Q: The target is a bacterial thiamine pyrophosphate enzyme TPP-binding domain-containing protein, possibly just one domain of it: MDKILEALSKGIEKSGIGRKRVCLVTDILYDPEVLETLKIDLFHTSRGRTIPFATGMKLANPKLKPVVIMGDMATLGGNHFVHACRRNMDLLVICANHFVYRRVEGESASGDYDTVSYSPYLLFENPLNIPHIARSCGSVYTARWTALHTDELTRSISHGLKKKGLSVIDVISPPAELLDFYYRHSEIRNGEDTIHTGIEEEKKIIVGEFLERERPTFIESYNRQLEEVLGDQFVKIEV

The starting design is a 78-residue minibinder: MKELIKRAKEALEEFESDPDPDPLQESMIIFLIGFIKAYENGEYKYEYSEEKKAELLKDFLDTHAKDFILYKKKLREQ

The two are predicted to dock like this:
């Protein structure tokens, strides 16, 4: 988790857009001292509310670049994600994907997400292919990295901060004891957003940059329509 | 901030009274609820971000909330 925030800080610096333009919106509980090192505005929301909150921020001030860091999308907020993609909202969305293919082998004393045999939901649920969903729904930039792909993640974040429209970065962020395993069992294949390589017995997780395109963003068209209907009553933010 | 939260609650009442809610309207409602809950729950805040939070809420209330509420009223009059 700290690796995503580190990559965000480095990505902001590399992008050159200025820390005052960046607002972090997250539903993940971070150590307050870690958050203070970012030197950016931040909001903590209830789980699953990050994207609609960031949407409101963008409506309030189109010059801001909201950055969403959200936990497991599979359980929360999916309709808001789909609509943000459809609108091509000018946001950077970073999914801190726990990305655990649970192998059920026994009970864990820790109680964390682990390889315990008795987690039947993970046995029957396919992991969401977040970059592929985002592509299908209308986003303009998608990528997947593990949290150990630090340089690649930093570059993707820098790009997403400069990109106009919805950028989605899926970060494989399992518990620390599994992170090296996922890193070693990943393969960079730019342009291919399937989750795994071919053969079941030797599957590797595909990481890379998968989608790059241009599309109009929602905000300017929406504000124009409000102005057309309201005429002289339209109130615009002065800069 | 107290006055801005009062205005946020008034805008929220306007959004929630709409009998035909717009999907984008849900995002605006969640945005306002997020500010109201953070203020009332006394959540810890970084000093740098406090001024920017107030500015952001004020900008939303002074501009987009007013425009959107008026826009929805004009649509209902037709």
């Amino acid at each position: 988790m700290d690796k995503i925030l580190e990559a965000l800080s480095k990505g902001i610096e590399k992008s050159g857009i200025g820390r005052k333009r960046v607002c972090l919106v997250t539903d993940i509980l971070y150590d307050p001292e870690v958050l203070e090192t970012l030197k950016i505005d931040l909001f903590h929301t209830s789980r699953g509310r990050t994207i609609p909150f960031a949407t409101g921020m963008k409506l309030a001030n189109p010059k801001l670049k909201p950055v969403v860091i959200m936990g497991d999308m599979a359980t929360l907020g999916g309709n808001h994600f789909v609509h943000a993609c459809r609108r091509n909202m000018d946001l950077l969305v970073i999914c801190a994907n726990h990305f655990v293919y649970r192998r059920v082998e026994g009970e864990s004393a820790s109680g964390d997400y682990d390889t315990v045999s008795y987690s039947p939901y993970l046995l029957f649920e396919n992991p969401l292919n977040i970059p592929h969903i985002a592509r299908s729904c209308g986003s303009v930039y998608t990528a997947r990295w593990t949290a150990l792909h630090t340089d690649e993640l930093t570059r993707s974040i820098s790009h997403g901060l400069k990109k106009k429209g919805l950028s989605v970065i899926d970060v494989i962020s399992p518990p620390a004891e599994l992170l090296d395993f996922y890193y070693r069992h990943s393969e960079i294949r730019n342009g291919e957003d399937t989750i795994h390589t071919g053969i079941e017995e030797e599957k590797k997780i595909i990481v890379g940059e998968f989608l790059e395109r241009e599309r109009p963003t929602f905000i300017e068209s929406y504000n124009r329509q409000l102005e057309e209907v309201l005429g002289d009553q339209f109130v615009k933010i002065e800069v | 901030m107290k006055e801005l939260i009062k205005r946020a609650k008034e805008a929220l009442e306007e959004f929630e009274s709409d009998p035909d809610p717009d999907p984008l309207q849900e995002s605006m409602i969640i945005f306002l609820i997020g500010f109201i809950k953070a203020y009332e729950n006394g959540e810890y805040k970084y000093e740098y971000s406090e001024e920017k939070k107030a500015e952001l809420l004020k900008d939303f209330l002074d501009t987009h909330a007013k425009d959107f509420i008026l826009y929805k009223k004009k649509l209902r009059e037709q």

Where do they meet?

A: The binder's second helix lies across a largely hydrophobic patch around target Pro52, Phe53, Gly56 and Met57. A short binder strand sits by target Leu42, and the third helix runs from target Phe43 to target Leu226, Val229 and Leu230. All structures and outcomes here are computed, not measured. Each step is compared with the reference, the best design so far.

Q: Do the replacements L56F and K74G together damage binding?

A: They do; predicted binding suffers. Binder Leu56 rests against target Phe43, Met57 and Ala60, while binder Lys74 lies along target Val229 and Leu230 and hydrogen-bonds to target Gln233. The variant cannot be placed reliably. Phenylalanine may crowd the site, or glycine may loosen the helix.

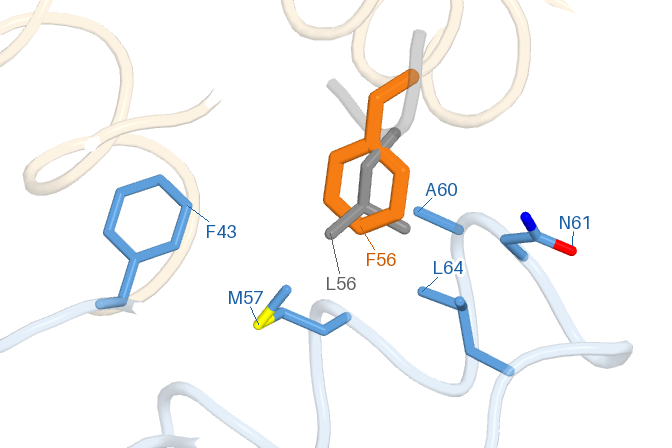
L56F near target Phe43, Met57 and Ala60, with the old side chain gray, the new one orange and target residues blue. Only one of the repeated predictions is pictured each time, with dashes for its possible hydrogen bonds; the description keeps to bonds found in a majority of the models.

Q: Which direction does affinity move with P23A?

A: Nowhere much, as modelled. Binder Pro23 only grazes target Arg87. Alanine makes a backbone hydrogen bond to it and contacts target His83, but to no clear benefit, so the starting design remains the reference.

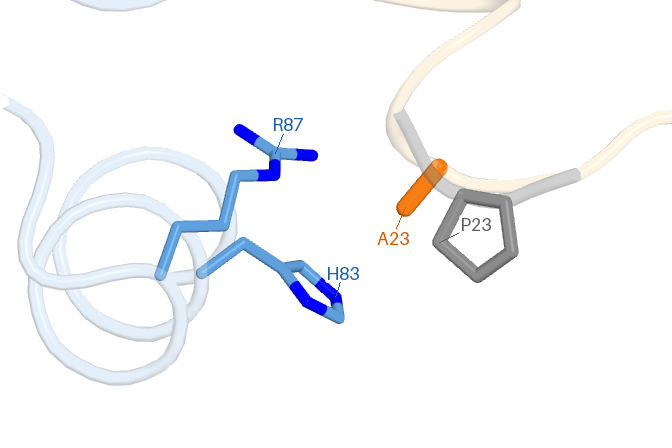
P23A beside target His83 and Arg87.

Q: Does the H64P variant bind more tightly or more loosely than the reference?

A: Far more tightly, by prediction, and it becomes the reference. Binder His64, in the third helix, touches target Leu59 and hydrogen-bonds to its backbone; proline keeps only the packing. Elsewhere, binder Tyr48 and Phe60 gain contacts with target Met57 and Gly56 respectively, and binder Lys52 forms a salt bridge with target Asp41, while some contacts with target Leu230 and Val235 disappear. Proline often bends helices, so it may reseat this one.

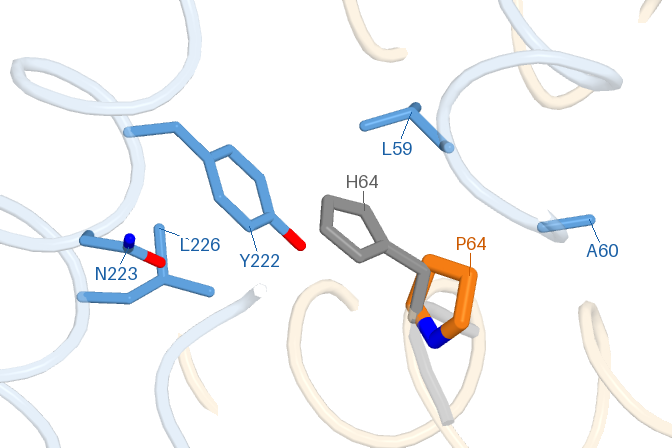
H64P near target Leu59, Ala60 and Tyr222.

Q: Is Y46V an upgrade over that reference?

A: No, it's a large predicted downgrade. On the strand, binder Tyr46 reaches target Pro32, Leu35 and Leu42 and hydrogen-bonds to the backbone of target Tyr30. Valine trades all that for target Phe43. Although the strand gains a backbone hydrogen bond to target His44, the small side chain probably buries too little surface.

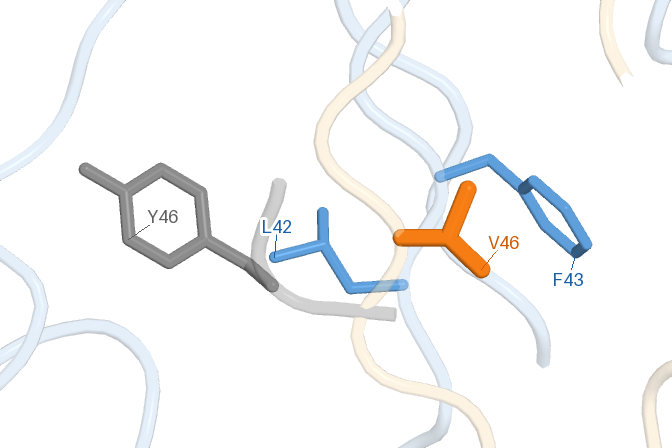
Y46V by target Leu42 and Phe43, with the old binder overlaid on the new pose.

Q: Is P23T with K37V a gain or a loss?

A: Seemingly a loss, going by the prediction. In this reference, binder Pro23 already contacts target His83 and bonds through its backbone to target Arg87. Threonine keeps both and adds another hydrogen bond to that arginine. Binder Lys37 brushes target Ser46, whereas valine finds no lasting partner. These contacts don't readily explain the decline.

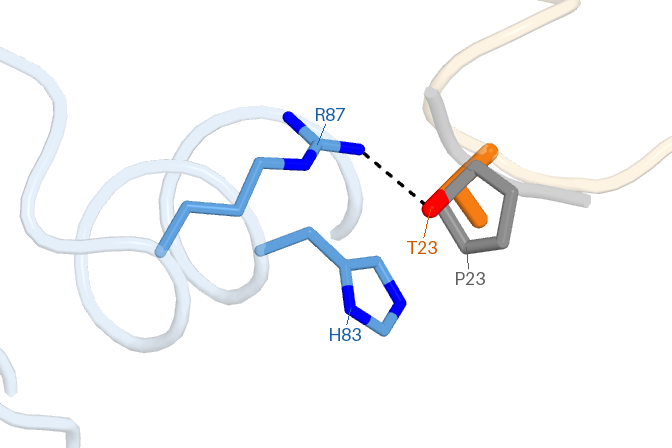
P23T beside target His83 and Arg87.

Q: Does binding rise after F31I and K74L?

A: No, it is predicted to fall sharply, with no dependable bound arrangement. Binder Phe31 covers target Phe53, Gly56 and Met57, a surface that branched isoleucine may fit poorly. Leucine also cannot reproduce the hydrogen bond from binder Lys74 to target Gln233. This step doesn't separate the two effects.

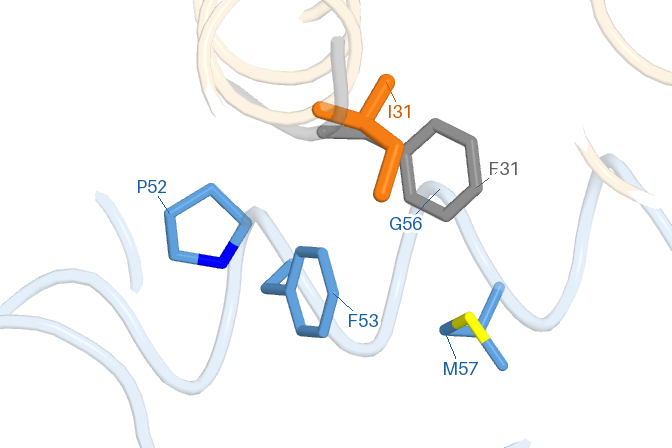
F31I against target Phe53, Gly56 and Met57.

Q: Do D59L and Y71D damage binding?

A: They do; modelled binding suffers badly. Binder Asp59 skims target Ala60, and leucine instead meets target Asn61. Binder Tyr71 lies against target Gln225, Leu226, Val229 and Leu230, hydrogen-bonding to the glutamine. Aspartate retains only target Leu226 and adds a hydrogen bond to target Tyr222. A charge on this greasy patch is a plausible cause, though either replacement could contribute.

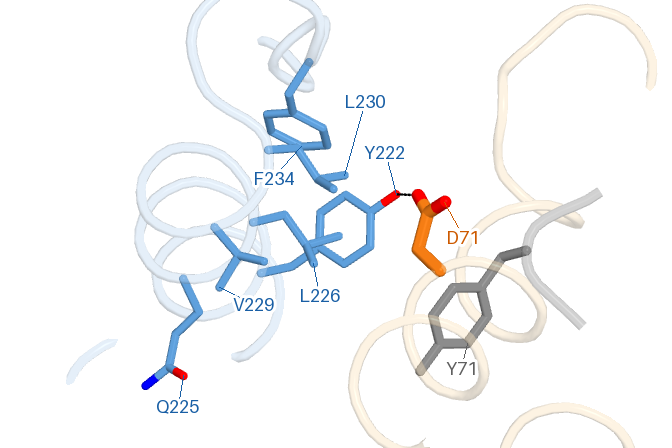
Y71D among target Tyr222, Gln225, Leu226, Val229 and Leu230.

Q: Which way does affinity move with L24S and L75Y?

A: Steeply downward, in the prediction. Binder Leu24 nestles against target Phe218 and Tyr222, while small, polar serine scarcely reaches target Phe218 and Arg87. Binder Leu75 leans on target Val229, which tyrosine only grazes. Hydrophobic packing thins at both sites, so neither takes the blame alone.

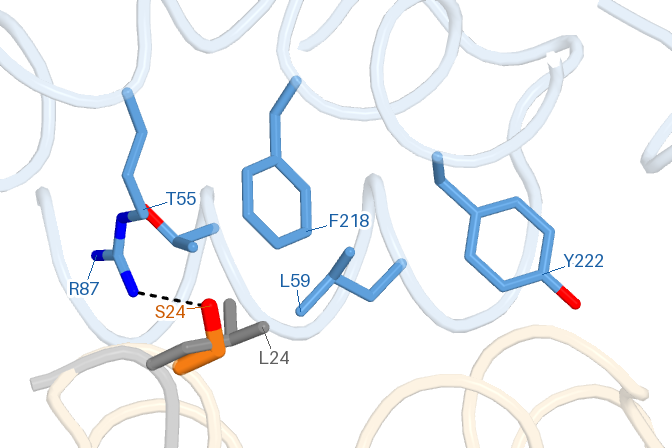
L24S near target Arg87, Phe218 and Tyr222.

Q: Does Y71N bind more tightly or more loosely than the reference?

A: Much more loosely, as computed. Asparagine hydrogen-bonds to target Tyr222 and the backbone of target Val235, and touches target Phe234. It gives up the ring's contacts with target Gln225, Leu226, Val229 and Leu230, and the new polar bonds apparently cannot compensate.

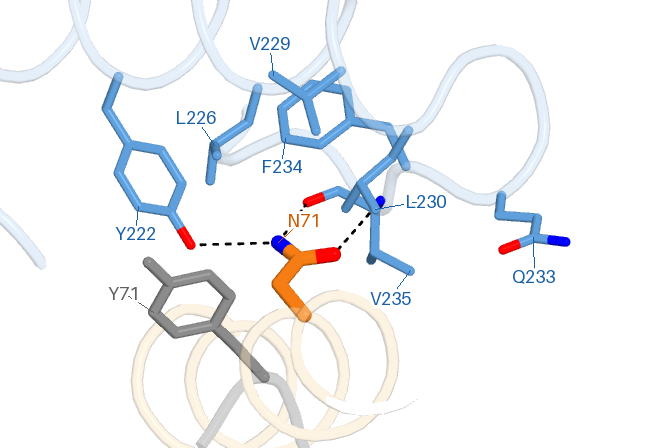
Y71N among target Tyr222, Leu226, Phe234 and Val235.

Q: Is I30E an upgrade?

A: No, it's a predicted sideways move, and isn't kept. Like binder Ile30, glutamate rests against target Arg49 and Pro52, and it adds a salt bridge to the arginine. The cost of stripping water from the charges may cancel that benefit.

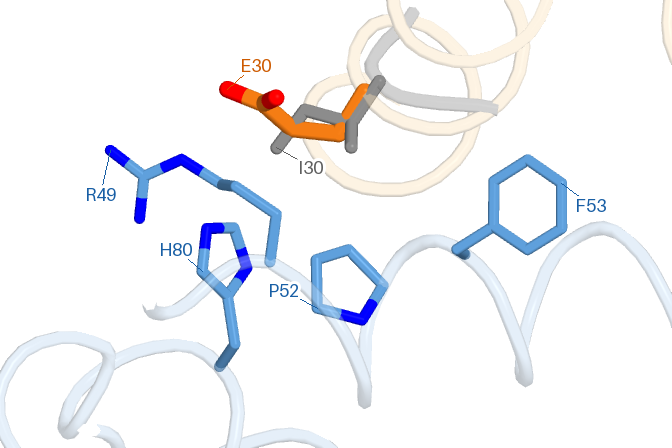
I30E beside target Arg49 and Pro52.

Q: Is I30V with Y44F a gain or a loss?

A: Seemingly neither; the prediction is a wash, and the reference stands. Valine preserves the contacts with target Arg49 and Pro52, suggesting that a smaller side chain suffices. In a loop, binder Tyr44 touches target His44 and Thr45; phenylalanine loses those contacts without evident cost to the pair.

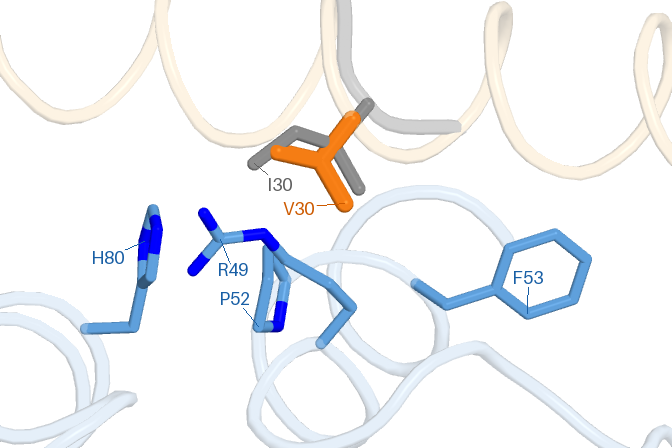
I30V beside target Arg49 and Pro52.

Q: Does binding rise after L75K?

A: No, predicted binding falls a long way. Binder Leu75 meets target Val229, but lysine settles on nothing. Binder Leu24 also loses target Tyr222, and binder Pro64 shifts from target Leu59 to target Val235. The leucine may anchor the helix end and so steady distant contacts.

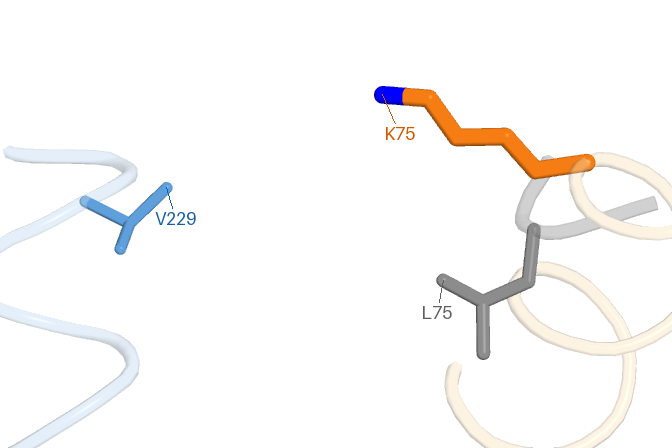
L75K next to target Val229.

Q: Does F31N damage binding?

A: It does; predicted binding suffers severely, and no trustworthy placement emerges. Target Gly56 has no side chain, which probably leaves room for the ring of binder Phe31 beside target Phe53 and Met57. Small, polar asparagine would fill that space poorly.

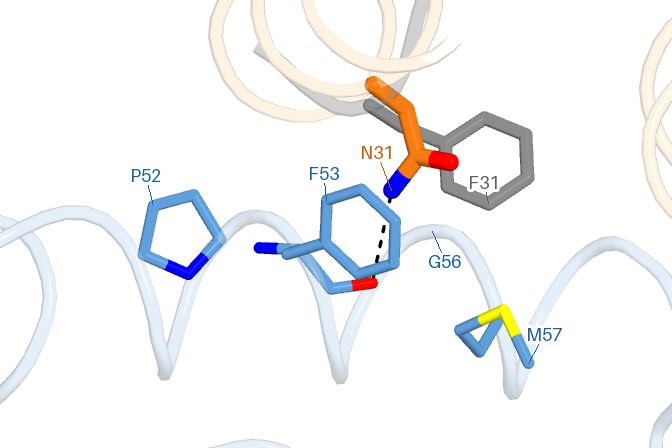
F31N against target Phe53, Gly56 and Met57.

Q: Which direction does affinity take with Y71H?

A: Far downward, as modelled. Histidine holds none of binder Tyr71's contacts with target Gln225, Leu226, Val229 and Leu230. A ring alone seems insufficient when it is smaller and more polar.

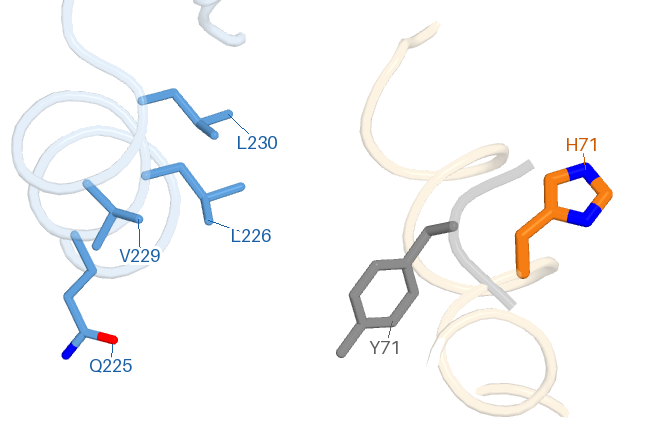
Y71H near target Gln225, Leu226, Val229 and Leu230.

Q: With Y46F and F68Y, is binding tighter or looser?

A: It is predicted to be tighter, and both replacements join H64P in the reference. Binder Phe46 leaves tyrosine's partners, including target Tyr30 and Leu35, for the aromatic pair of target Phe43 and Phe53. Binder Lys45 gains a backbone hydrogen bond with target His44, as it does with Y46V, so that bond alone seems not to be enough. Meanwhile, binder Tyr68 settles against target Tyr222 and Leu226, which phenylalanine hardly reaches. Either replacement, or both, could supply the gain.

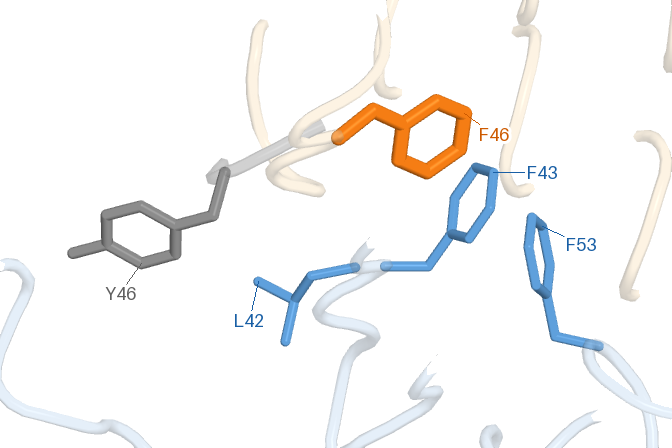
Y46F by target Leu42, Phe43 and Phe53, with the old binder overlaid on the new pose.

Q: Is Y48A an upgrade over this reference?

A: Yes, it's a predicted upgrade, and is carried forward. Binder Tyr48, in the loop after the strand, now touches target Asp41 and Phe43; alanine keeps only the aspartate. Less bulk may ease the fit around target Phe43, where binder Phe46 also sits, but the contacts alone don't explain the gain.

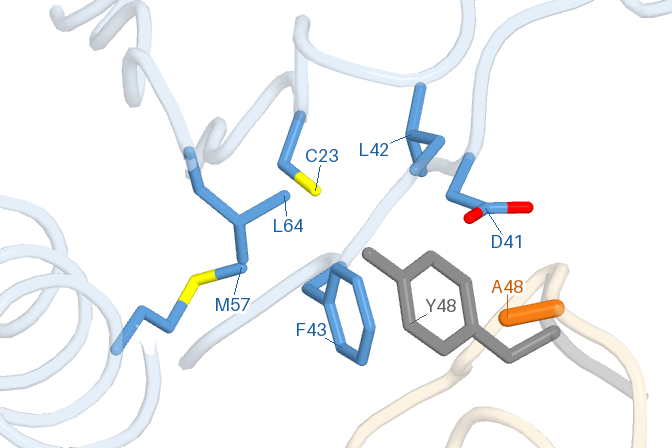
Y48A near target Asp41, Leu42 and Phe43.

Q: Is Y71F a gain or a loss?

A: Seemingly a wash in predicted binding, so tyrosine stays. In this reference, binder Tyr71 has no hydrogen bond to target Gln225, and both rings cover target Leu226, Val229 and Leu230. The hydrophobic ring appears to matter more than the hydroxyl.

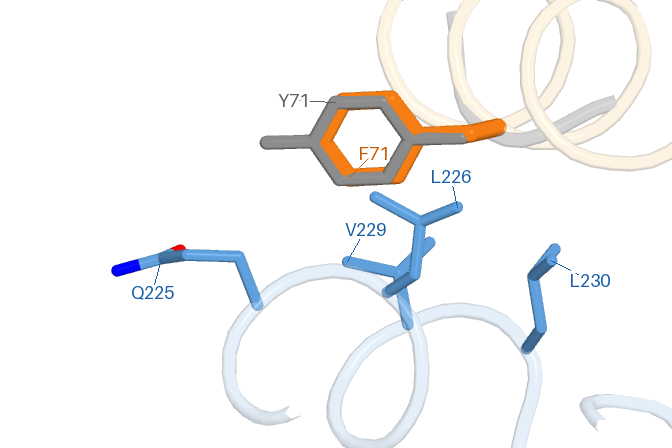
Y71F against target Leu226, Val229 and Leu230.

Q: Does binding rise after P23D and P64Y?

A: No, it falls in the prediction. Binder Asp23 keeps proline's contact with target His83, hydrogen-bonds to target His80 and swaps the backbone bond to target Arg87 for a salt bridge. Binder Tyr64 keeps target Leu59, adds target Tyr222 and Ile237, and hydrogen-bonds to target Asn223. These added contacts don't account for a decline; losing either proline's backbone constraint might.

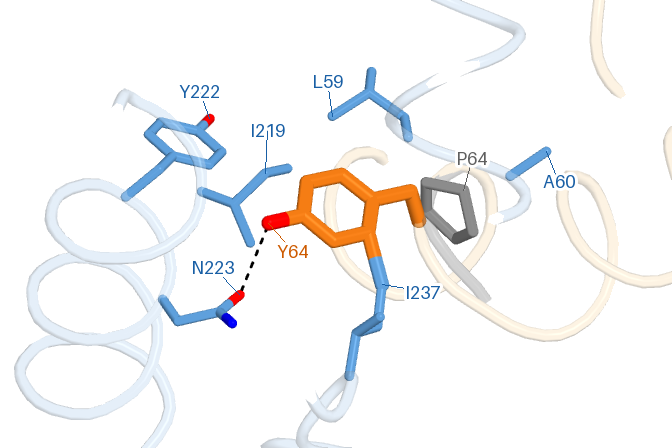
P64Y among target Leu59, Tyr222, Asn223 and Ile237.

Q: Which design ranks best overall?

A: The one carrying Y46F, Y48A, H64P and F68Y, which has a confidently modelled interface and is predicted to bind far better than the start: MKELIKRAKEALEEFESDPDPDPLQESMIIFLIGFIKAYENGEYKFEASEEKKAELLKDFLDTPAKDYILYKKKLREQ

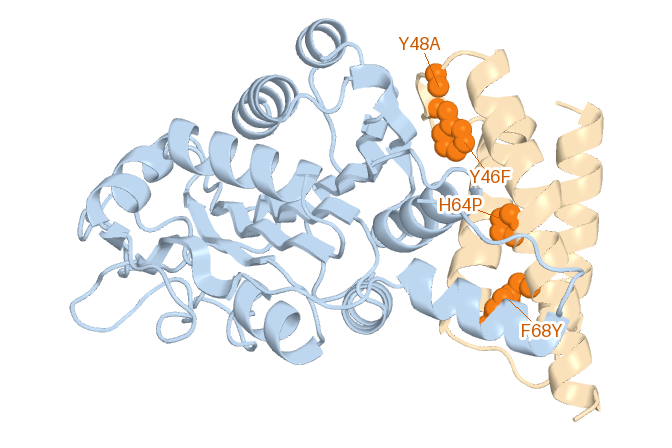
The final complex, with the target pale blue, the binder pale orange and side chains that differ from the start as orange spheres.

Q: What does this target want from a binder?

A: The predictions favor well-fitted hydrophobic anchors: binder Phe31 over target Phe53, Gly56 and Met57, tyrosine or phenylalanine at binder position 71 against target Leu226, Val229 and Leu230, and binder Leu75 on target Val229. They also favor proline at binder position 64 and a small alanine at 48. Binder Leu24, Phe46 and Tyr68 all meet target aromatic rings and look useful, though their support comes from paired replacements, as does that for binder Leu56 and Lys74. The binder's strand adds backbone hydrogen bonds to target Leu42 and His44.

Binder position 30 is tolerant, accepting isoleucine, valine or glutamate. The predictions disfavor smaller polar residues at binder positions 31 and 71, lysine at 75 and valine at 46, and they give no reason to trade hydrophobic packing for extra hydrogen bonds or salt bridges.